# Tuning a minibinder against a muconolactone isomerase domain protein

The starting design is a helical minibinder of 70 residues, and modelling cannot say with confidence how it sits on its target, a muconolactone isomerase domain-containing protein from Methylibium sp. Pch-M. All structures and binding outcomes here are predictions, with no measurements behind them.

Target sequence: MVPGSGGACRRARWQGNPRARAGGDAPKVAASSFRRRPMQVLLHAHLRKPDRMSNQEFFGAWKQESAAVAAGVAAGVIHKVWKVPGRYEVVAIVEVESVEQIDALTHSLPLFKLGYDFMCDFQWTLLGSYEEWSQRLEGLAAG

Starting design: DEDSEEILAKIFFLIAILQVAKSGKLQKVILKLFRKLGSEEKKEFIEYLKKNYPDNPNIQDLLKEIEKEL

A model of the two together, with the target as the first chain:
Amino acid sequence: MVPGSGGACRRARWQGNPRARAGGDAPKVAASSFRRRPMQVLLHAHLRKPDRMSNQEFFGAWKQESAAVAAGVAAGVIHKVWKVPGRYEVVAIVEVESVEQIDALTHSLPLFKLGYDFMCDFQWTLLGSYEEWSQRLEGLAAG
Amino acid sequence: DEDSEEILAKIFFLIAILQVAKSGKLQKVILKLFRKLGSEEKKEFIEYLKKNYPDNPNIQDLLKEIEKEL
Repeated sequence: MVPGSGGACRRARWQGNPRARAGGDAPKVAASSFRRRPMQVLLHAHLRKPDRMSNQEFFGAWKQESAAVAAGVAAGVIHKVWKVPGRYEVVAIVEVESVEQIDALTHSLPLFKLGYDFMCDFQWTLLGSYEEWSQRLEGLAAG
Repeated sequence: DEDSEEILAKIFFLIAILQVAKSGKLQKVILKLFRKLGSEEKKEFIEYLKKNYPDNPNIQDLLKEIEKEL
């Protein structure tokens, strides 16, 4: 027994929900561009080369990683990337709309896909707009 | 200049992101890379997407765009 379900009406509303065809005039998520500002996250990536790994293997894997990074830059996923001189370390600003994108990016990088994740130490730090913080300080300072 | 293996590595990385992030810019970069593949690699890539992401709406949208370029 289905109490409270106007069964036929609910099925008609399900099948008659033209949200897909009205997506152009009332898109729920994409239309909120002023609220959909991408989050910027800072990546500090450190590679710890194993003693037994040859330079050829280590830098060969990094070369494949670098090609993917270049594609991420071209696609706008990676805003900027730097190599830290003198260390096996990279610093990047990555733009994401969700935490799932951090995992998707990380797990899809060639170093992870090739099984070299054991030598990777990735640290992610969320970054906020300082200008927005400065504006909030006006209210906070006023008490 | 780029060989197919490098192109595919880039595409697979971007596909993994596209499946969780709807993005026209990402889709366009994937299509640009796809156009550089040879005919056999294009067929294999299309089959790969259909097999591994049959119900993903972002990937299905990409497949529609790929089919327009046939």

Every mutation is made in the binder, and mutations carry forward only when they improve on the running best.

## Trial 1: V20T + K25E

V20T adds a hydroxyl in helix 1, and K25E reverses a charge in helix 2. Neither original residue has reliable contacts. Is the predicted binding better, worse or equivalent?

Result: Worse. The variant also lacks a dependable placement, so contacts cannot explain the decline.

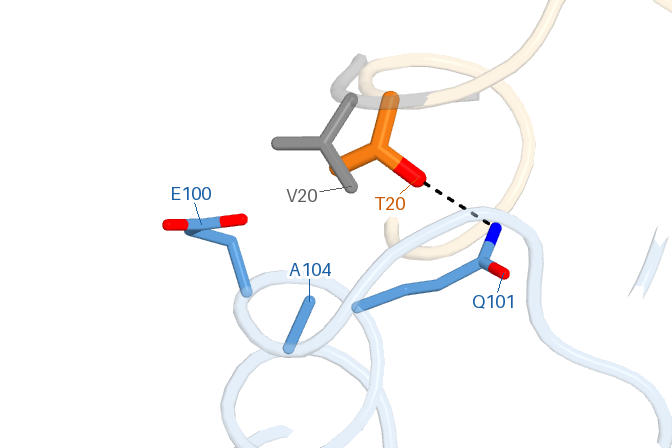
V20T near target E100, Q101 and A104, with the old side chain gray, the new one orange and target residues blue. Dashes in these pictures mark polar contacts in a single prediction; the discussion ignores those that don't recur across predictions.

## Trial 2: K10Y + V29I

K10 in helix 1 becomes aromatic, and V29 in helix 2 grows by a carbon. Their original partners are unknown. Is the pair expected to harm binding?

Result: Yes, likely harmful. The binder's position remains uncertain, as does the cause.

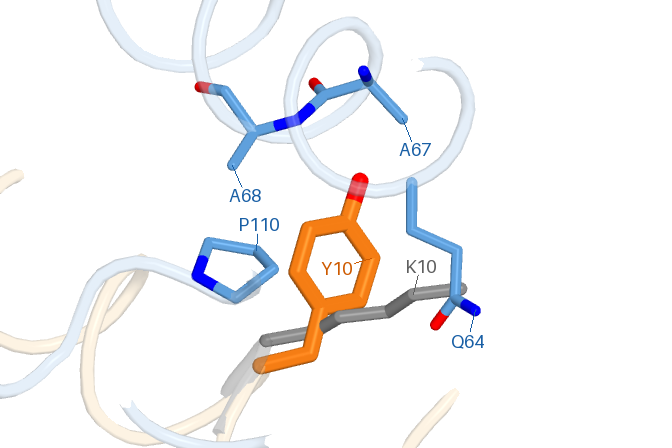
K10Y near target Q64, A67, A68 and P110, with the old binder overlaid on the new pose.

## Trial 3: F12D + A21K

Two nonpolar residues with no established partners become charged: F12 in helix 1 and A21 in the following loop. If built, would this variant be expected to beat the running best?

Result: Most likely yes, by a wide margin, and both mutations carry forward. The binder now has a defined placement. D12 forms a salt bridge with target K113, while K21 forms one with target E97 and rests against target Q101. Complementary charges at separate points plausibly anchor the helix, though neither mutation is tested alone.

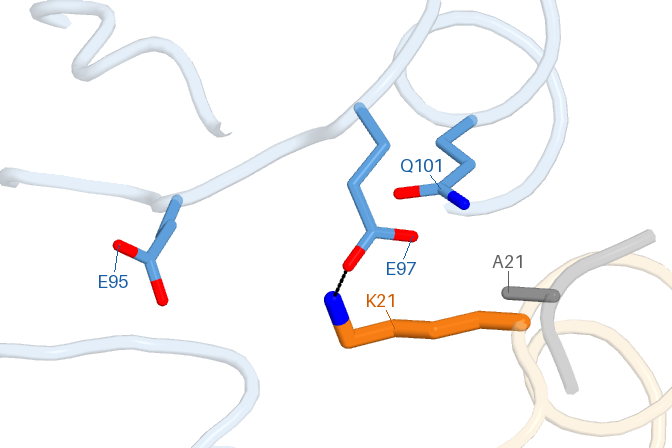
A21K beside target E95, E97 and Q101.

## Trial 4: E2Q + L26F

E2, in the opening loop, has no lasting contact and loses its charge. L26, in helix 2, lies against target A75 and V77 and becomes aromatic. Does modelling give a better, worse or equivalent binder?

Result: Far worse. The placement becomes uncertain again. A rigid ring may not fit where leucine does, but E2Q could share the blame.

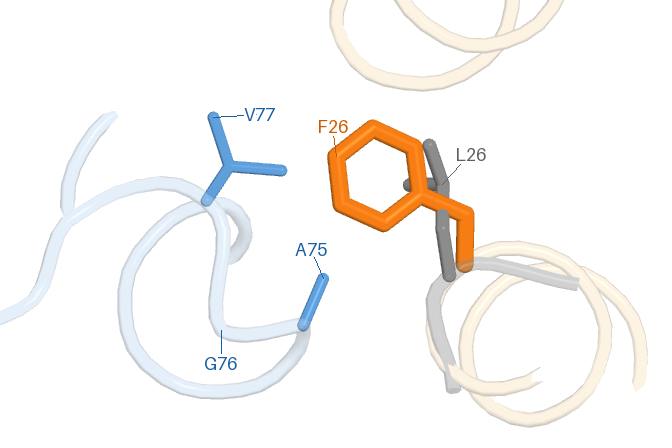
L26F near target A75, G76 and V77, with the variant overlaid on the earlier pose.

## Trial 5: L14A + V29L

L14 in helix 1, which contacts target A71, shrinks. V29 in helix 2, which contacts target A75, grows. Is this predicted to hurt binding?

Result: Yes, severely. A14 loses contact, and L29 meets target A71 instead. The binder moves, gaining contacts through E6 and Y48 but losing packing at V20, K21 and K25. Leucine 14 may be needed to fill the space over the small target alanine.

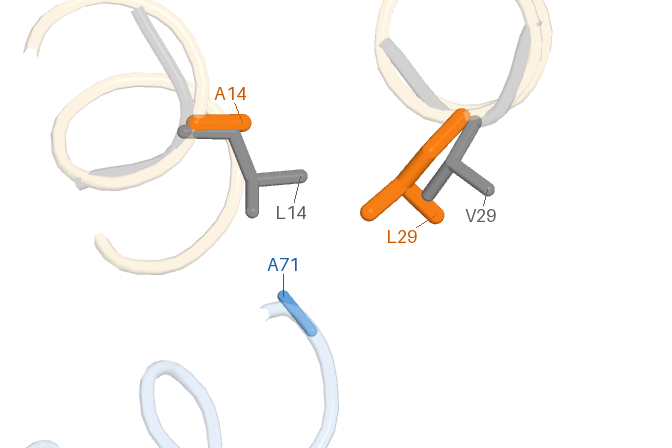
V29L and L14A around target A71, with the old binder overlaid on the new pose.

## Trial 6: F13H + V20I

In helix 1, F13 nestles among target A68, L105, S108 and L109. V20 lies against target E100 and Q101, with a backbone hydrogen bond to the latter. Would histidine and isoleucine here be expected to outdo the running best?

Result: Probably not; they fall far short. No reliable placement survives. Polar histidine probably suits the largely hydrophobic patch poorly, though V20I may contribute.

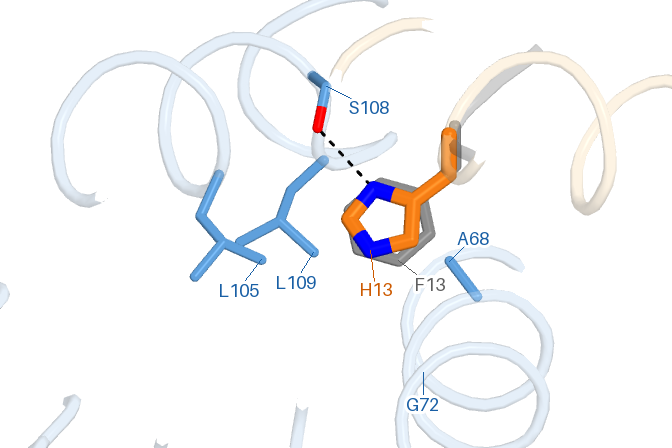
F13H among target A68, G72, L105, S108 and L109.

## Trial 7: V20L + K21Q + K25S

These mutations span the turn between helices 1 and 2. V20 contacts target E100 and Q101, K21 pairs with target E97, and K25 rests on target A75 and G76. Is the computed binding better, worse or equivalent?

Result: Far worse. The binder shifts, although L20 keeps valine's contacts. Q21 hydrogen-bonds to target Q101 but cannot form the salt bridge, and S25 only grazes target A75. Lost charge and reach are plausible causes.

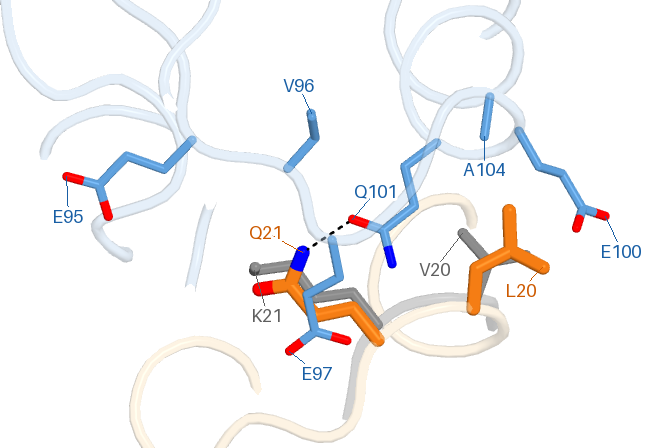
V20L and K21Q near target E95, V96, E97, E100, Q101 and A104.

## Trial 8: K10R + V29L

K10 lies across target A67 and A71, and V29 meets target A75. Both grow while keeping their chemical character. Is that expected to damage binding?

Result: Yes, badly. The binder can no longer be placed reliably. Crowding against the alanines is possible, and both variants containing V29L fare poorly, but neither isolates it.

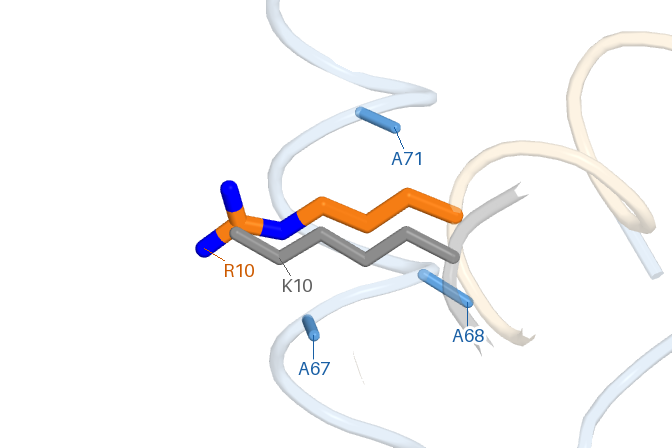
K10R beside target A67, A68 and A71.

## Trial 9: E5P + K10M + K25R

E5, early in helix 1 and without a stable partner, becomes proline. K10, over target A67 and A71, becomes methionine, and K25, by target A75 and G76, becomes arginine. Would this variant be predicted to beat the running best?

Result: Probably not; they are about even, so nothing carries forward. P5 brushes target Q64, M10 keeps lysine's contacts, and R25 adds hydrogen bonds to the backbone of target V73 and A74. As the binder resettles, E6 pairs with target K63 and L26 leaves target V77. Gains and losses may cancel.

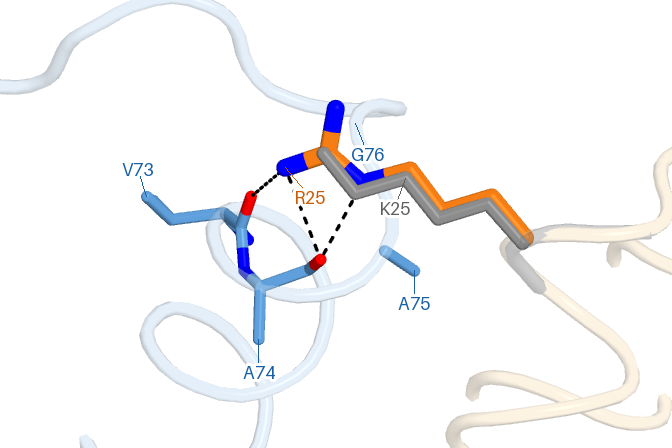
K25R near target V73, A74, A75 and G76, with the old binder overlaid on the new pose.

## Trial 10: E2Y + K10M

The unengaged loop residue E2 becomes tyrosine, and K10, over target A67 and A71, again becomes methionine. Is the modelled binder better, worse or equivalent?

Result: Far better, and both mutations join the running best. Y2 lies against target A67, and M10 covers both alanines. The binder adjusts so that E6 forms a salt bridge with target K63 and Y48 meets target W14, while L26 leaves target V77. Uncharged side chains plausibly suit this alanine-rich surface. Trial 9 hints that tyrosine matters, but its other mutations blur the comparison.

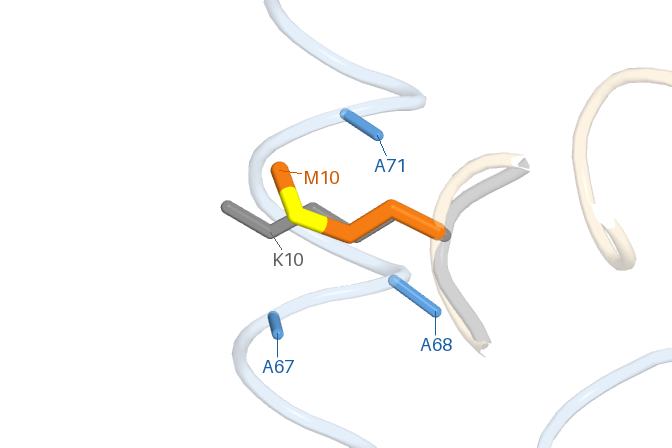
K10M near target A67, A68 and A71, with the old binder overlaid on the new pose.

## Trial 11: M10I + Y48H

M10, on target A67 and A71, becomes branched. Histidine replaces Y48 in helix 3, which contacts target W14 and Q15 and hydrogen-bonds to the backbone of target G16. Is this predicted to harm binding?

Result: Yes, greatly. In a shifted arrangement, I10 reaches only target A67, H48 disengages, and E6 loses its salt bridge. Losing the aromatic contact with the tryptophan may be part of the cost.

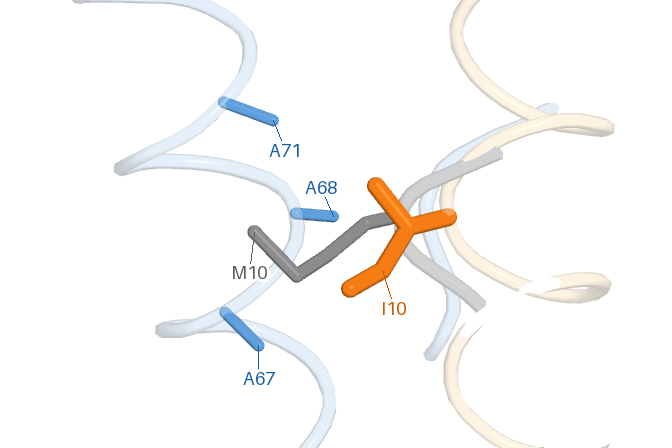
M10I beside target A67, A68 and A71.

## Trial 12: E5D + E6P + M10K

E5, which grazes target Q64, shortens. E6, which pairs with target K63 and touches target A67, becomes proline. M10 reverts to lysine over target A67 and A71. Would this be expected to surpass the running best?

Result: Probably not; it falls far behind. K10 still meets both alanines, but D5 disengages and P6 merely brushes target A67. The binder moves, and Y2, V29 and Y48 each lose an interaction. The missing salt bridge and proline's constraint on the helix may both matter.

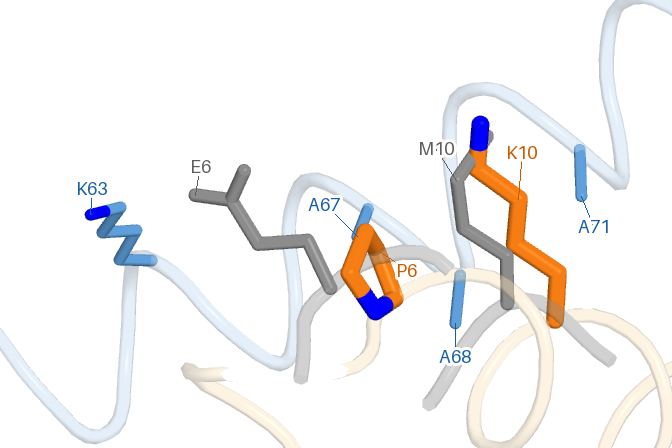
M10K and E6P near target K63, A67, A68 and A71.

## Trial 13: I11M + F13I + Y48L

I11 in helix 1, which skims target W14, becomes methionine. F13, in the patch around target L105, and Y48, beside target W14, Q15 and G16, both lose their rings. Is the predicted binding better, worse or equivalent?

Result: Far worse. M11 and L48 make no lasting contact, and K21 loses its salt bridge. I13 keeps phenylalanine's neighbors but may fill the space less completely.

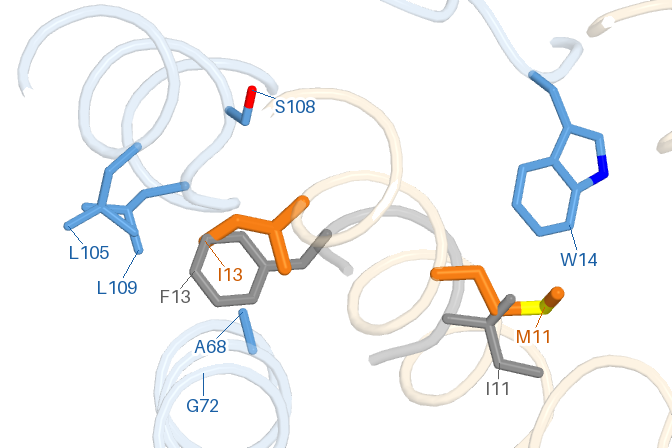
F13I and I11M with target W14, A68, G72, L105, S108 and L109.

## Trial 14: E6N + L8F + F13L

Along helix 1, E6 loses the charge that pairs with target K63, L8 becomes aromatic beside target W14, and F13 becomes leucine in the patch around target L105. Is binding expected to suffer?

Result: Yes, heavily. F8 and L13 keep their predecessors' partners, but N6 contacts only target A67. Y2 leaves that alanine, and K21 loses its salt bridge. Weaker charge pairing and a looser fit at position 13 could both contribute.

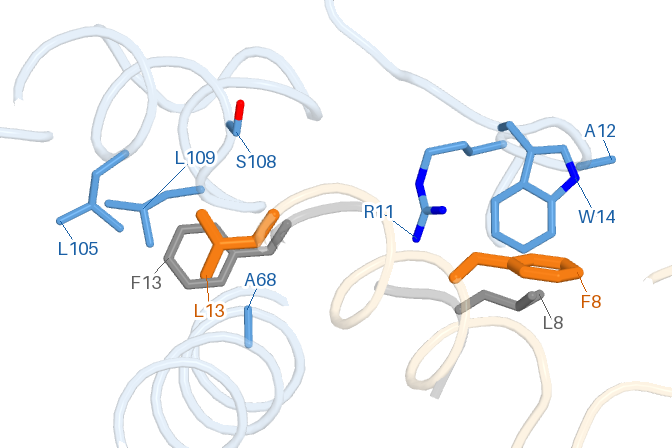
F13L and L8F with target R11, A12, W14, A68, L105, S108 and L109.

## Trial 15: L8M + Q19K + K25R

L8, against target W14, becomes methionine, and Q19, unengaged in helix 1, becomes lysine. K25, on target A75, becomes arginine. Would this variant be predicted to outperform the running best?

Result: Probably not; they are roughly level, and the running best stays. M8 and K19 have no stable partners, while R25 again bonds to the backbone of target V73 and A74. Those bonds may add little, or may be offset by lost packing at positions 6 and 8.

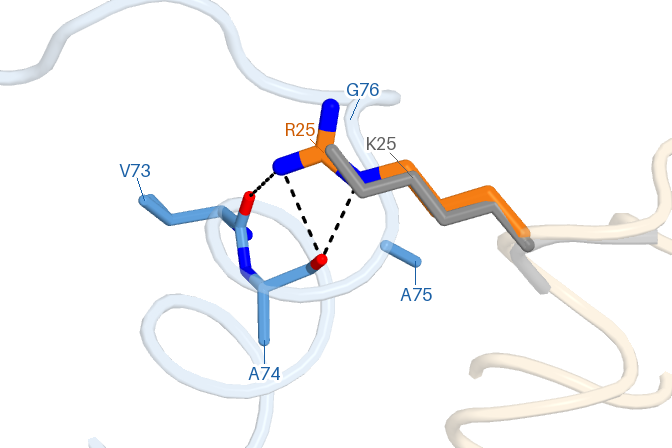
K25R beside target V73, A74, A75 and G76.

## Trial 16: A16L + V20T + Y48F

A16 in helix 1, just touching target A104 and S108, grows. V20, against target Q101, gains a hydroxyl, and Y48, hydrogen-bonded to target G16, loses one. Is the computed binder better, worse or equivalent?

Result: Far worse. L16 reaches target N17 and S108, and F48 keeps its packing without the hydrogen bond. T20 only grazes target E97 and Q101, and K21 loses its hold on both. The bulkier leucine may lever this end of the helix away.

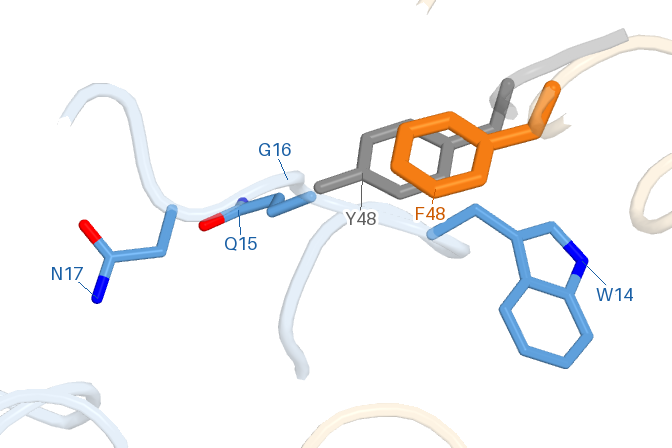
Y48F beside target W14, Q15, G16 and N17.

## Trial 17: M10A + A16G + N52S

Three residues shrink: M10 on target A67 and A71, A16 near target A104 and S108, and the unengaged N52 in helix 3. Is this predicted to harm binding?

Result: No, it is likely beneficial, and all three carry forward. A10 retains target A67, G16 keeps alanine's faint contacts, and S52 brushes target N17 and R21. The binder resettles, with Y2 hydrogen-bonding to target S66 and D3 forming a salt bridge with target R11, though Y48 loses its hydrogen bond. Smaller side chains may let the opening loop approach more closely.

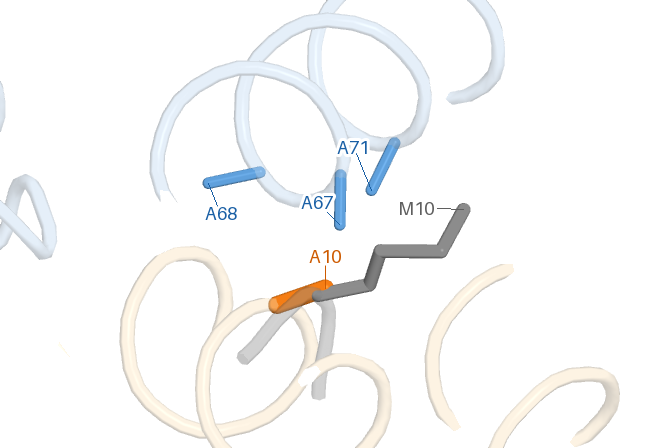
M10A beside target A67, A68 and A71.

## Trial 18: G16A + K25R + E41D

G16 regains a methyl group near target A104 and S108, and K25, on target A75 and G76, becomes arginine. E41 in helix 3, which skims target W14, shortens. Would this be expected to beat the running best?

Result: Probably not; it falls far short. A16 makes only faint contact, R25 bonds to the backbone of target A74, and D41 disengages. Y2 loses its hydrogen bond and D3 its salt bridge. Since K25R appears in two even outcomes, suspicion leans toward G16A or E41D, but the local contacts do not explain these distant losses.

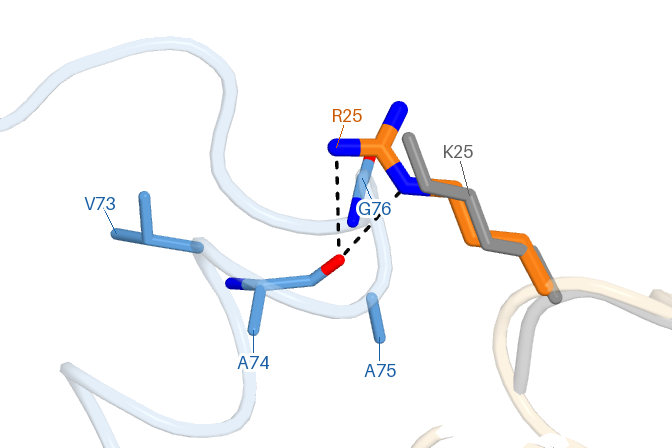
K25R near target V73, A74, A75 and G76.

## What this target wants from a binder

The overall best comes from trial 17 and carries E2Y + K10A + F12D + A16G + A21K + N52S relative to the start. Its interface is confidently modelled, and its predicted binding is far better.

Final design: DYDSEEILAAIDFLIGILQVKKSGKLQKVILKLFRKLGSEEKKEFIEYLKKSYPDNPNIQDLLKEIEKEL

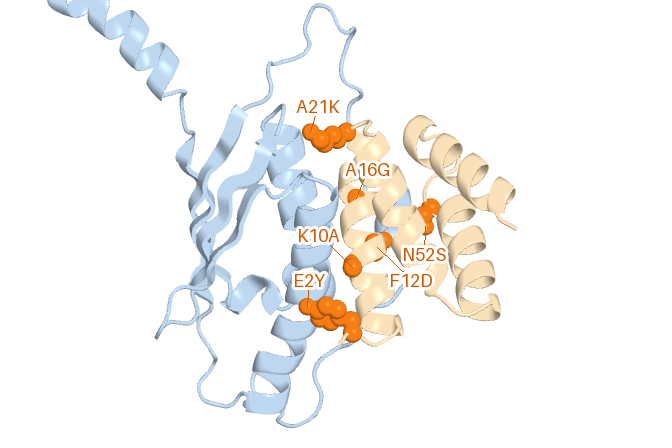
The final complex, with the target pale blue, the binder pale orange and side chains that differ from the start shown as orange spheres.

The predictions favor a hydrophobic center on helix 1. F13 sits among target A68, L105, S108 and L109, L14 covers target A71, and I17 meets target V77 and L105. From helix 2, L26 and V29 add medium-sized nonpolar side chains around target A75.

Around this center they favor complementary charges: D12 with target K113, K21 with target E97, and D3, E5 and E6 with target R11, with E6 also reaching target K63. Tyrosines serve at the edges, Y2 by target S66 and A67 and Y48 by target W14. Small residues at positions 10, 16 and 52 are favored as a group.

The predictions discourage replacing F13, V20 or Y48, trimming L14, enlarging L26 or V29, and removing the charge from E6 or K21. Extra hydrogen bonds from arginine at position 25 never accompany an improvement. Because every trial combines mutations, each of these preferences remains an inference.